# Mutations in a minibinder against a Cryptobacteroides glycoside hydrolase family 2 protein

The target was a glycoside hydrolase family 2 domain-containing protein from Cryptobacteroides.

Target sequence: MWYDAVYQPGEIKVVAYGEDGRPAAEKTVRTAGRPHHIELVPSYVEKTSPGGLPLLDADGKDLLYVTVKVMDKDGNLCPADSREMVFSVSGAASYRASANGDPTCLYIFHKPVMPAFNGMLTVIVCSGDAPGKATLTVRAKGLRPASLDIEVR

Starting binder: GSHYKYSEETKKFLEEKKEEMKKAKHRSSEEKMLAAANIAQQAQQYAAQHNESLGKLLKELSKAHRKIVRS

In silico complex, binder last:
């Protein structure tokens, strides 16, 4: 068995070949530049306001799942980044939980601080009991803050 | 188009995560939220590794989780 590597901008493809010369396995590895910014991606949005914002019910129980990604300047995920993220939610919603998928992580999920794992984590925002605008802000040392607006009604 | 069909591997993943949520149903509010956050992160990793749509996976998982939390 032998291997070839094929470089393209932002990725490396490694192909393992069998004794017959045909590809037996293939793996693509993305290469990232330096951490540049934070991207906030609502992982699932059931409803949107007329203005296009994620919309939660004002019942104190509705949830928004937001993926936090550390990105390089070209928009590639930085998979080695593990920096600490600090969350705040203002207005008509509150921080509820976060997790990064690391089984060895000792951070407490109900506190608004969680390190990235493989450049990502998930934060959960919970609606309040009253209508209004909410804003999720995520901060990390060395990166400018990122914000996501949410409407609660 | 109007029909979306998961692979058998992806159906198994979804069922396993829904079952994990069910096991947390009678636990504290904090434990239920930890399970949800971990499952969402596992779905992100799964989608990337298997070229699945994260949005579709989280749609299914968040519906199940919302029912458990909001009930």
């Amino acid at each position: 068995m032998w291997y070839d590597a094929v470089y393209q901008p932002g990725e490396i493809k490694v192909v393992a070949y069998g004794e017959d010369g045909r590809p037996a396995a293939e793996k693509t590895v993305r290469t990232a530049g330096r951490p540049h910014h934070i991207e906030l991606v609502p992982s699932y949005v059931e409803k949107t306001s007329p203005g296009g914002l994620p919309l939660l019910d004002a019942d104190g129980k509705d949830l928004l799942y937001v993926t936090v990604k550390v990105m390089d300047k070209d928009g590639n995920l930085c998979p080695a980044d593990s920096r600490e993220m600090v969350f705040s939610v203002s207005g008509a919603a509150s921080y509820r939980a976060s997790a990064n998928g690391d089984p060895t992580c000792l951070y407490i999920f109900h506190k608004p601080v969680m390190p990235a794992f493989n450049g990502m984590l998930t934060v959960i925002v919970c609606s309040g009991d009253a209508p209004g605008k909410a804003t999720l802000t995520v901060r990390a040392k060395g990166l400018r803050p990122a914000s996501l607006d949410i409407e609660v009604r | 188009g109007s029909h979306y069909k998961y692979s058998e591997e992806t159906k198994k993943f979804l069922e396993e995560k829904k079952e994990e949520m069910k096991k947390a149903k009678h636990r504290s509010s904090e434990e239920k939220m930890l399970a949800a956050a971990n499952i969402a992160q596992q779905a992100q990793q799964y989608a990337a590794q298997h070229n699945e749509s994260l949005g579709k996976l989280l749609k299914e998982l968040s519906k199940a989780h919302r029912k458990i939390v909001r009930s």

All structures and binding effects here were model predictions, and experiments might show otherwise.

## The N-terminal loop and the central interface

In a word, the predicted effect of Ser7Pro was neutral. Neither residue made lasting target contact from this binder loop, and the starting design remained the template.

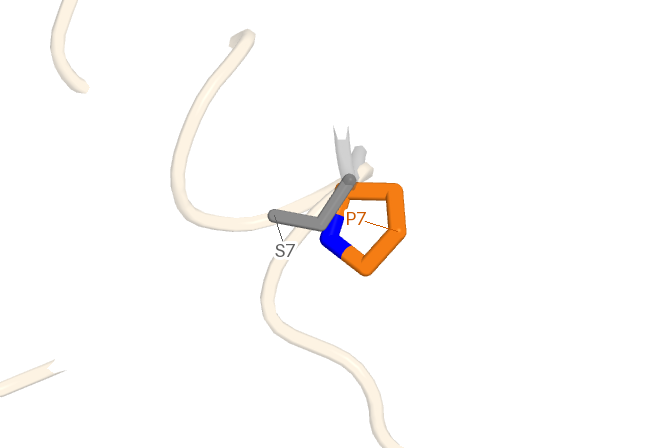
Ser7Pro, with no target residue near enough to draw; close-ups show old side chains in gray, new ones in orange and target residues in blue. These views use one predicted model apiece and draw its polar contacts as dashes; the text follows the consensus of the predictions, so the two can differ.

With Gln44Val in helix 2, predicted binding was essentially untouched. Glutamine had hydrogen-bonded to target Thr67 and Thr122, whereas valine lay against target Met120. The nonpolar contact may have offset the lost bonds, and the template was unchanged.

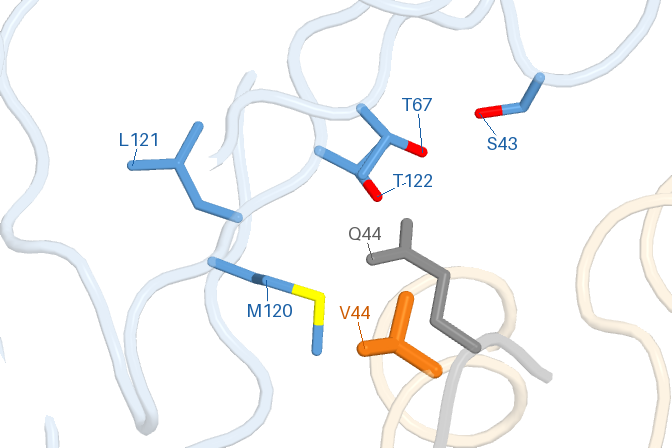
Gln44Val with target Ser43, Thr67, Met120, Leu121 and Thr122.

Once Ser62Lys was introduced in helix 3, the predicted interaction strengthened greatly. Like serine, lysine rested against target Tyr44 and Tyr65, but it also formed salt bridges with target Glu46 and Asp62 and hydrogen-bonded to the target's Leu63 backbone. Its long chain apparently crossed the aromatic surface to deliver a positive charge to an acidic patch. This variant became the template.

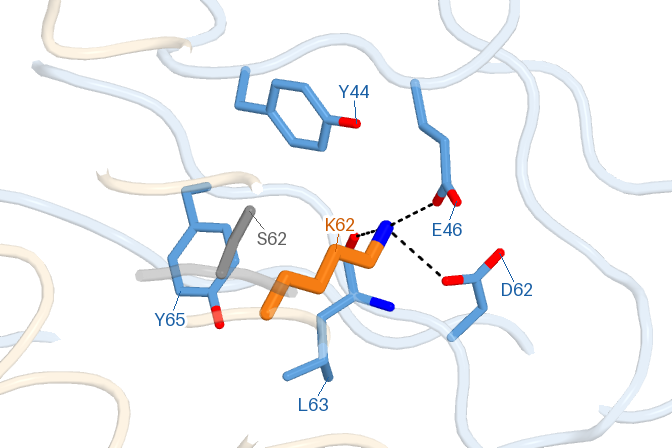
Ser62Lys with target Tyr44, Glu46, Asp62, Leu63 and Tyr65.

The prediction for Gln41Thr in helix 2 was, in short, worse. Threonine kept hydrogen bonding to target Thr122, but bonded to the target backbone at Ala99 instead of Asn100. A short side chain may have reached this loop less well, and the mutation was dropped.

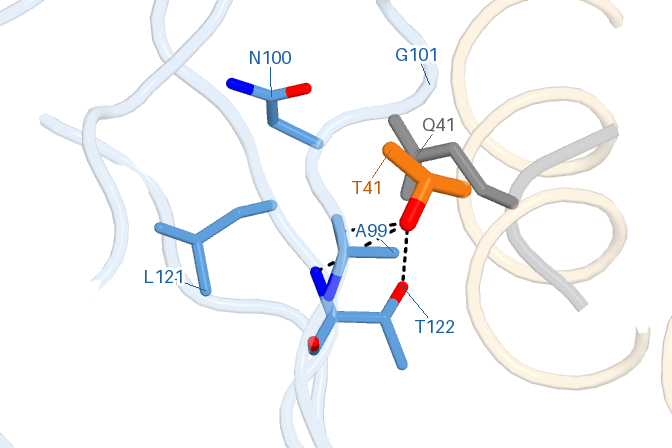
Gln41Thr with target Ala99, Asn100, Gly101, Leu121 and Thr122.

## The Arg96 patch and the acidic loop

With Glu30Ile, Ala36Leu, Arg66Lys and Val69Ile made together, predicted binding was severely compromised, and the binder could not be placed reliably. In the template, binder Arg66 had paired with target Glu46 and Asp62, while the other mutated residues only grazed the target. The variant was discarded without implicating any one mutation.

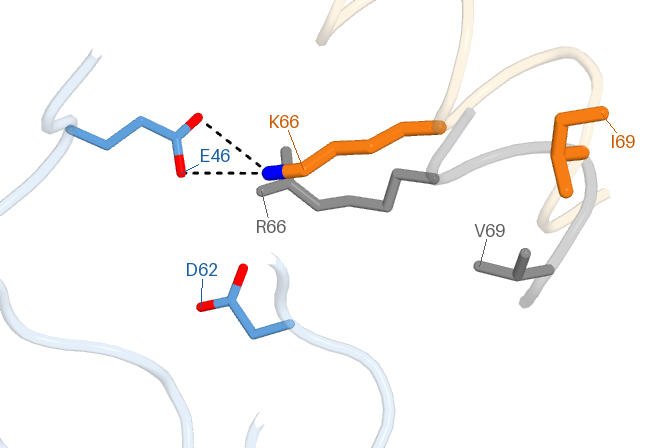
Arg66Lys and Val69Ile with target Glu46 and Asp62.

Once Glu30Ile was introduced alone, the predicted interaction weakened sharply, again without a dependable binding mode. It was thus sufficient to account for the preceding loss, and was dropped. Although the glutamate in helix 2 only brushed target Arg96, Phe109 and His110, its charge may have complemented the arginine.

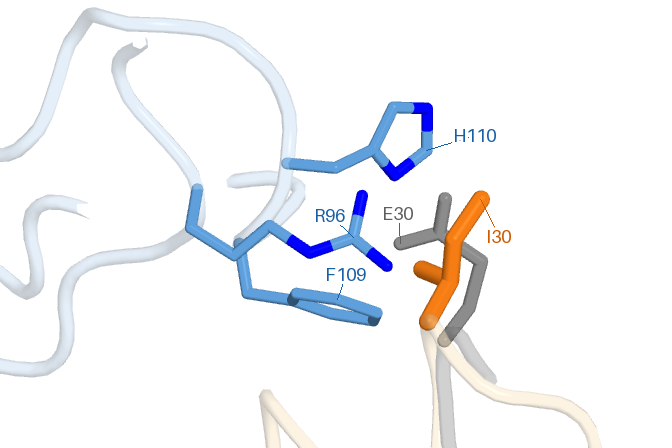
Glu30Ile with target Arg96, Phe109 and His110.

Put briefly, the prediction for Ala40Ser was far worse, with no trustworthy placement of the binder. Alanine in helix 2 had sat against target Tyr65, where a hydroxyl group may have been costly to bury. Alanine was retained.

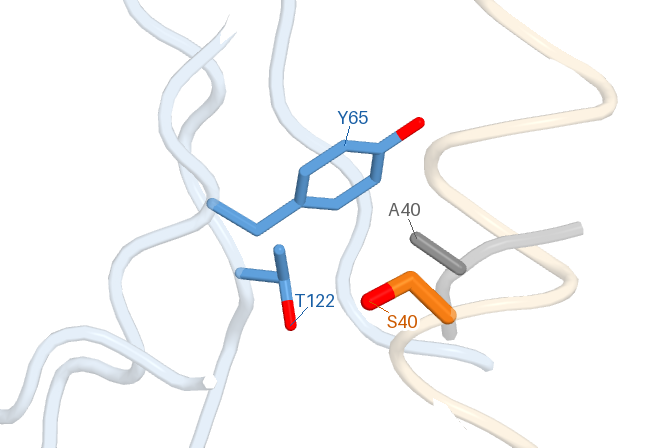
Ala40Ser with target Tyr65 and Thr122.

With Met33Ile in helix 2, modelled binding was badly impaired. Methionine had nestled among target Leu63, Arg96, Ala97 and Ile124. Isoleucine met only Arg96 and Phe109, and binder Ser29 lost its hydrogen bond to target Arg96. Branching next to the backbone probably suited this site poorly, and the template stood.

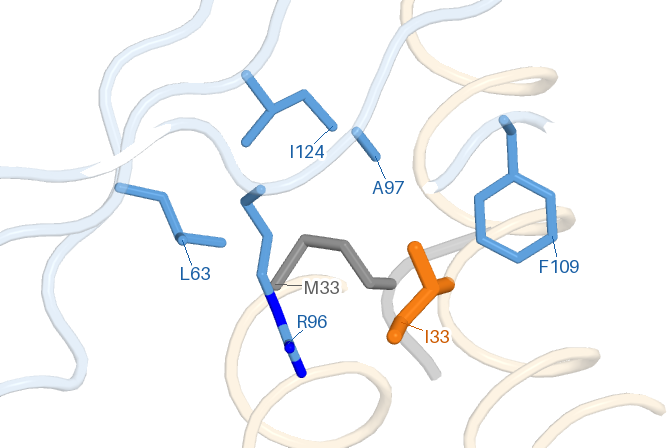
Met33Ile with target Leu63, Arg96, Ala97, Phe109 and Ile124.

Once Met33Val, Leu58Phe, Arg66Leu and Arg70Met were introduced, the predicted interaction weakened greatly. Valine repeated the contacts of isoleucine, and phenylalanine added contact with target Tyr65. Positions 66 and 70 traded salt bridges to target Glu46, Asp62 and Asp59 for nonpolar contacts, while binder Lys62 lost its bonds to target Asp62 and Leu63. Both branching and lost charge may have contributed, and the set was rejected.

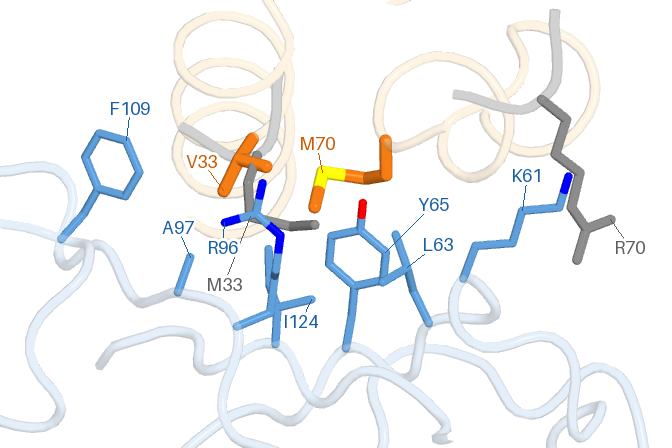
Met33Val and Arg70Met with target Lys61, Leu63, Tyr65, Arg96, Ala97, Phe109 and Ile124.

Arg70Asn, at the end of helix 3, was in a word worse in the predictions. The salt bridge to target Asp59 gave way to a glancing contact with target Lys61, and binder Gln41 lost its bond to the target's Asn100 backbone. The acidic loop seemed to favor a long, basic residue, and arginine stayed.

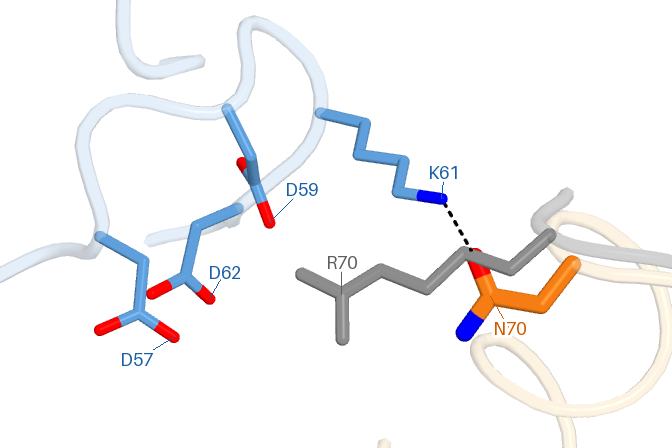
Arg70Asn with target Asp57, Asp59, Lys61 and Asp62.

## The Asn100 loop and the turn into helix 3

With Gln41Lys, predicted binding was improved, and the binder shifted on the target. Lysine gave up glutamine's bonds to target Thr122 but hydrogen-bonded to the target backbone at Asn100 and Asp102 and lay along Phe109. Binder Ala37 and Asn38 also reached that ring, although binder Ala40 left target Tyr65. Unlike threonine, lysine offered a long reach and an ammonium group, plausibly suited to the loop's carbonyls. This variant became the template.

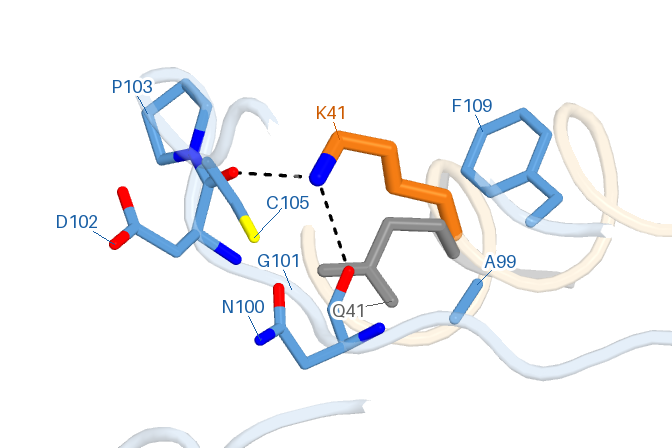
Gln41Lys, with the old binder laid onto the new pose, and target Ala99, Asn100, Gly101, Asp102, Pro103, Cys105 and Phe109.

Once Leu54Tyr was introduced in helix 3, the computed interaction weakened considerably. Leucine had only skimmed target Thr67 and Thr122, and tyrosine hydrogen-bonded to the latter. However, binder Lys41 lost its bond to the target's Asn100 backbone, and binder Gln44 lost those to the target backbone at Ala99 and Thr122. The bulky ring may have displaced helix 2, and it was not kept.

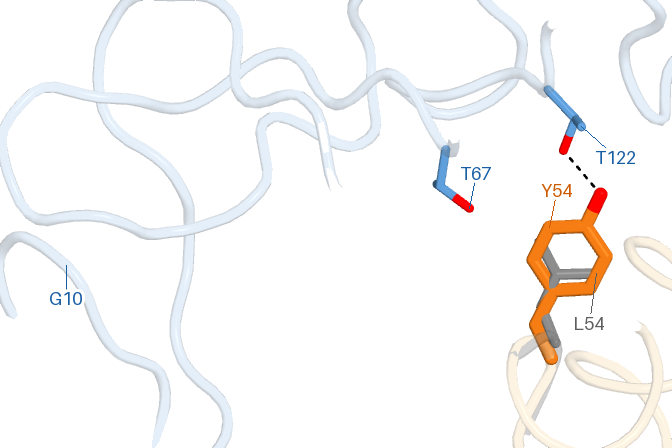
Leu54Tyr with target Gly10, Thr67 and Thr122.

Taken together, Met33Tyr, Gln45Phe, Asn51Trp and Leu54Gln were predicted to be far worse, yielding no reliable complex. They replaced binder Met33 against target Arg96, binder Gln45 bonded to the target's Gly101 backbone, and residues with little or no target contact. Added aromatic bulk was a possible cause, but no mutation was isolated and none was kept.

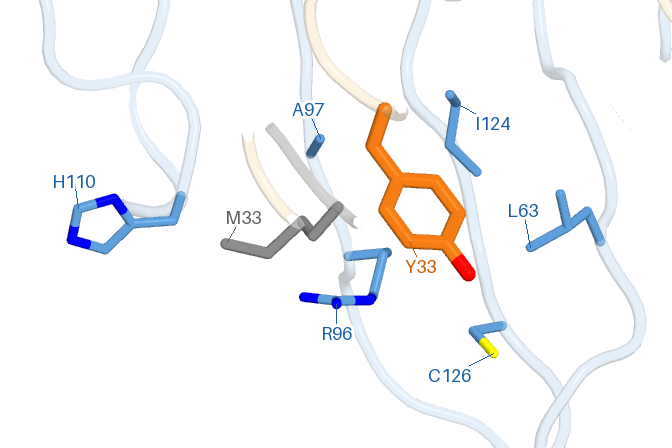
Met33Tyr with target Leu63, Arg96, Ala97, His110, Ile124 and Cys126.

With Ser53Gly, predicted binding was heavily compromised, and the binder's position became uncertain. Serine had made no stable target contact, so contacts did not explain the result. Glycine may have loosened the loop leading into helix 3, and serine was retained.

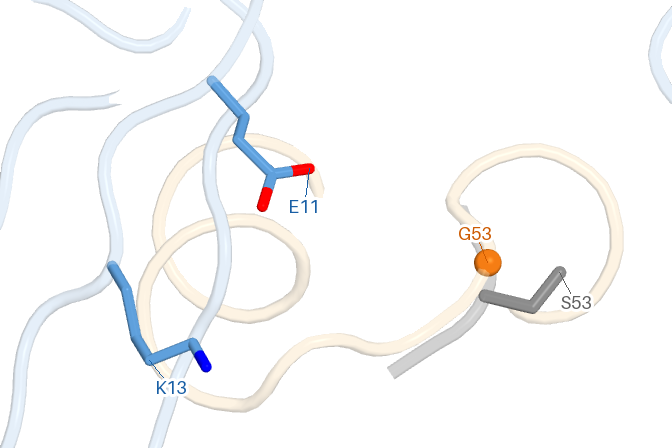
Ser53Gly with target Glu11 and Lys13.

Once Gly55Asp was introduced, the predicted interaction strengthened. Both residues only grazed target Ser43. Binder Ala40 gained contact with target Thr122, but other contacts were lost, including the salt bridge from binder Arg70 to target Asp59. These changes gave no clear explanation, although aspartate may have steadied the start of helix 3. This variant became the template.

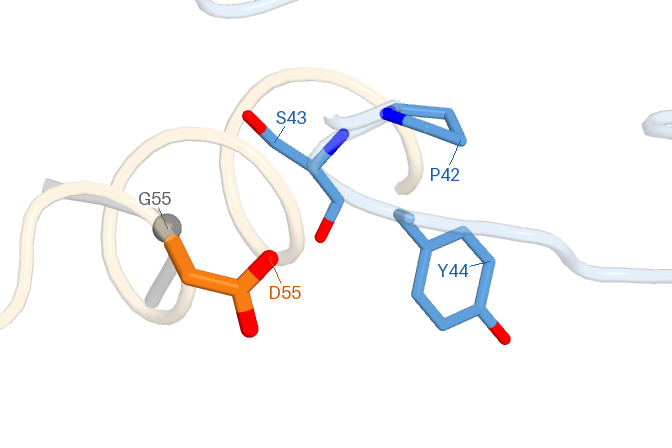
Gly55Asp with target Pro42, Ser43 and Tyr44.

## The helix faces and the periphery

The predicted effect of Met33Leu, Ala40Val, Lys63Arg and Arg66Lys was, in a word, better. Leucine preserved methionine's contacts with target Arg96, Ala97 and His110, and valine added target Ile124 to Tyr65 and Thr122. Binder Arg63 settled against target Tyr44, while binder Lys66 kept salt bridges to target Asp57 and Asp62 but not Glu46. Fuller packing with conserved charge may have helped, though no single mutation could be credited. The whole set entered the template.

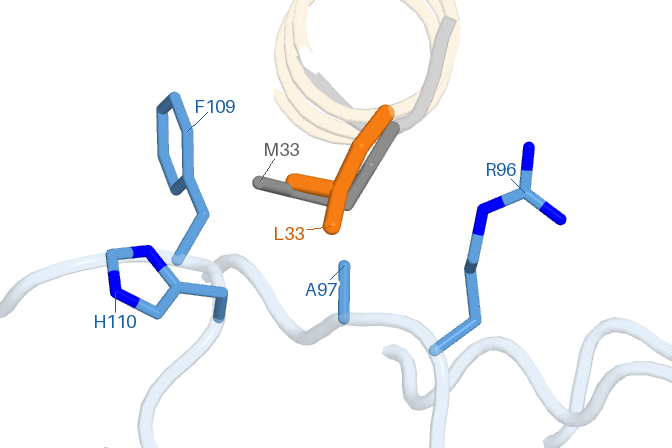
Met33Leu with target Arg96, Ala97, Phe109 and His110.

With Glu52Gln, predicted binding was largely unaffected. Neither side chain engaged the target consistently from this binder loop, so its charge appeared unimportant. The template was unchanged.

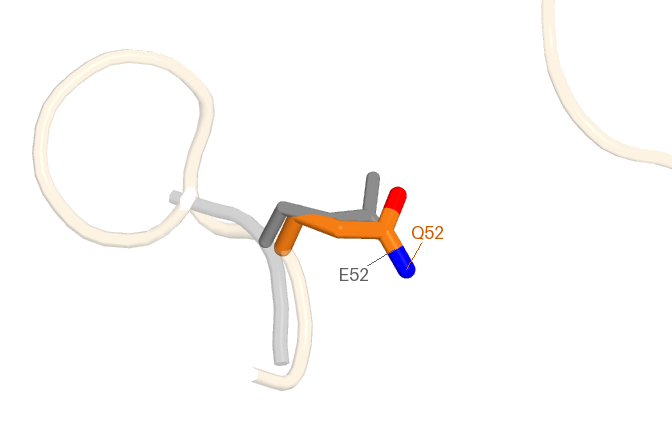
Glu52Gln, with no target residue near enough to draw.

Once Leu58Met was introduced in helix 3, the predicted interaction weakened markedly. Leucine had touched target Ser43 and Tyr65, but methionine kept only the tyrosine. Despite gains elsewhere, including a salt bridge from binder Asp55 to target Lys69, helix 2 lost contacts with target Phe109 and His110. The more compact leucine may have seated the helices better, and it was retained.

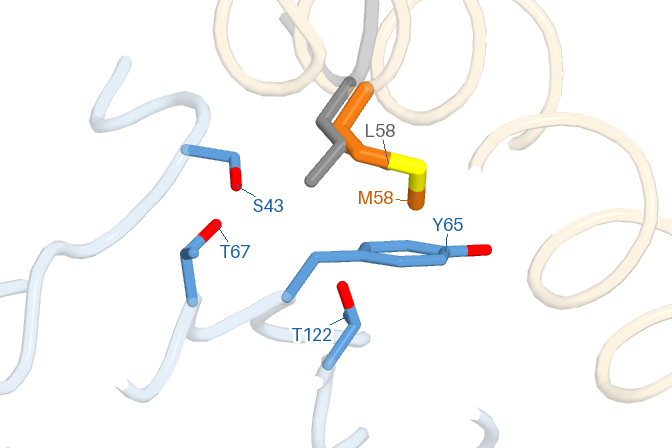
Leu58Met with target Ser43, Tyr65, Thr67 and Thr122.

In short, the prediction for Glu19Ala in helix 1 was worse. Neither residue held a target contact, and the loss of binder Lys41's contact with target Ala99 offered little explanation. The effect was presumably indirect, and the mutation was dropped.

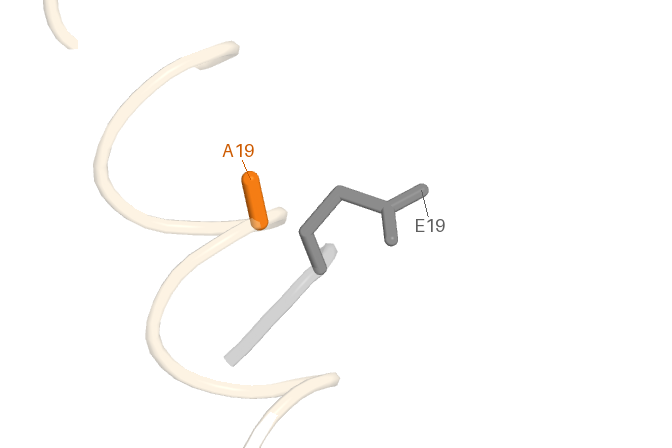
Glu19Ala, with no target residue near enough to draw.

## The interface as a whole

The best design carried Met33Leu, Ala40Val, Gln41Lys, Gly55Asp, Ser62Lys, Lys63Arg and Arg66Lys. It was predicted to bind far better than the starting design, through a confidently modelled interface.

Final binder: GSHYKYSEETKKFLEEKKEEMKKAKHRSSEEKLLAAANIVKQAQQYAAQHNESLDKLLKELKRAHKKIVRS

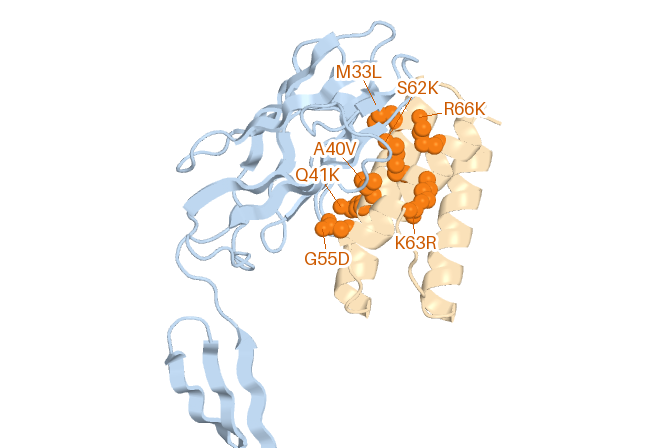
The final complex, with the target in pale blue, the binder in pale orange and side chains that differ from the start as orange spheres.

Along helix 3, the predictions favored long, basic side chains at binder positions 62, 66 and 70, facing the target's acidic loop around Asp57 and Asp62. Lysine at 62 gave the clearest single gain. Leucine at 58 and the chains at 59, 62 and 63 covered target Ser43, Tyr44 and Tyr65.

Along helix 2, they favored lysine at 41 for the target's Asn100 loop, with positions 34, 37 and 38 around target Phe109. Position 40 suited a small nonpolar residue, position 33 methionine or leucine beside target Arg96, and position 30 glutamate.

The predictions disfavored beta-branched residues at binder positions 30, 33 and 41, serine at 40, tyrosine at 54, methionine at 58 and loss of charge at 70. Even with little or no target contact, they preferred keeping binder Glu19 and avoiding glycine at 53 and 55.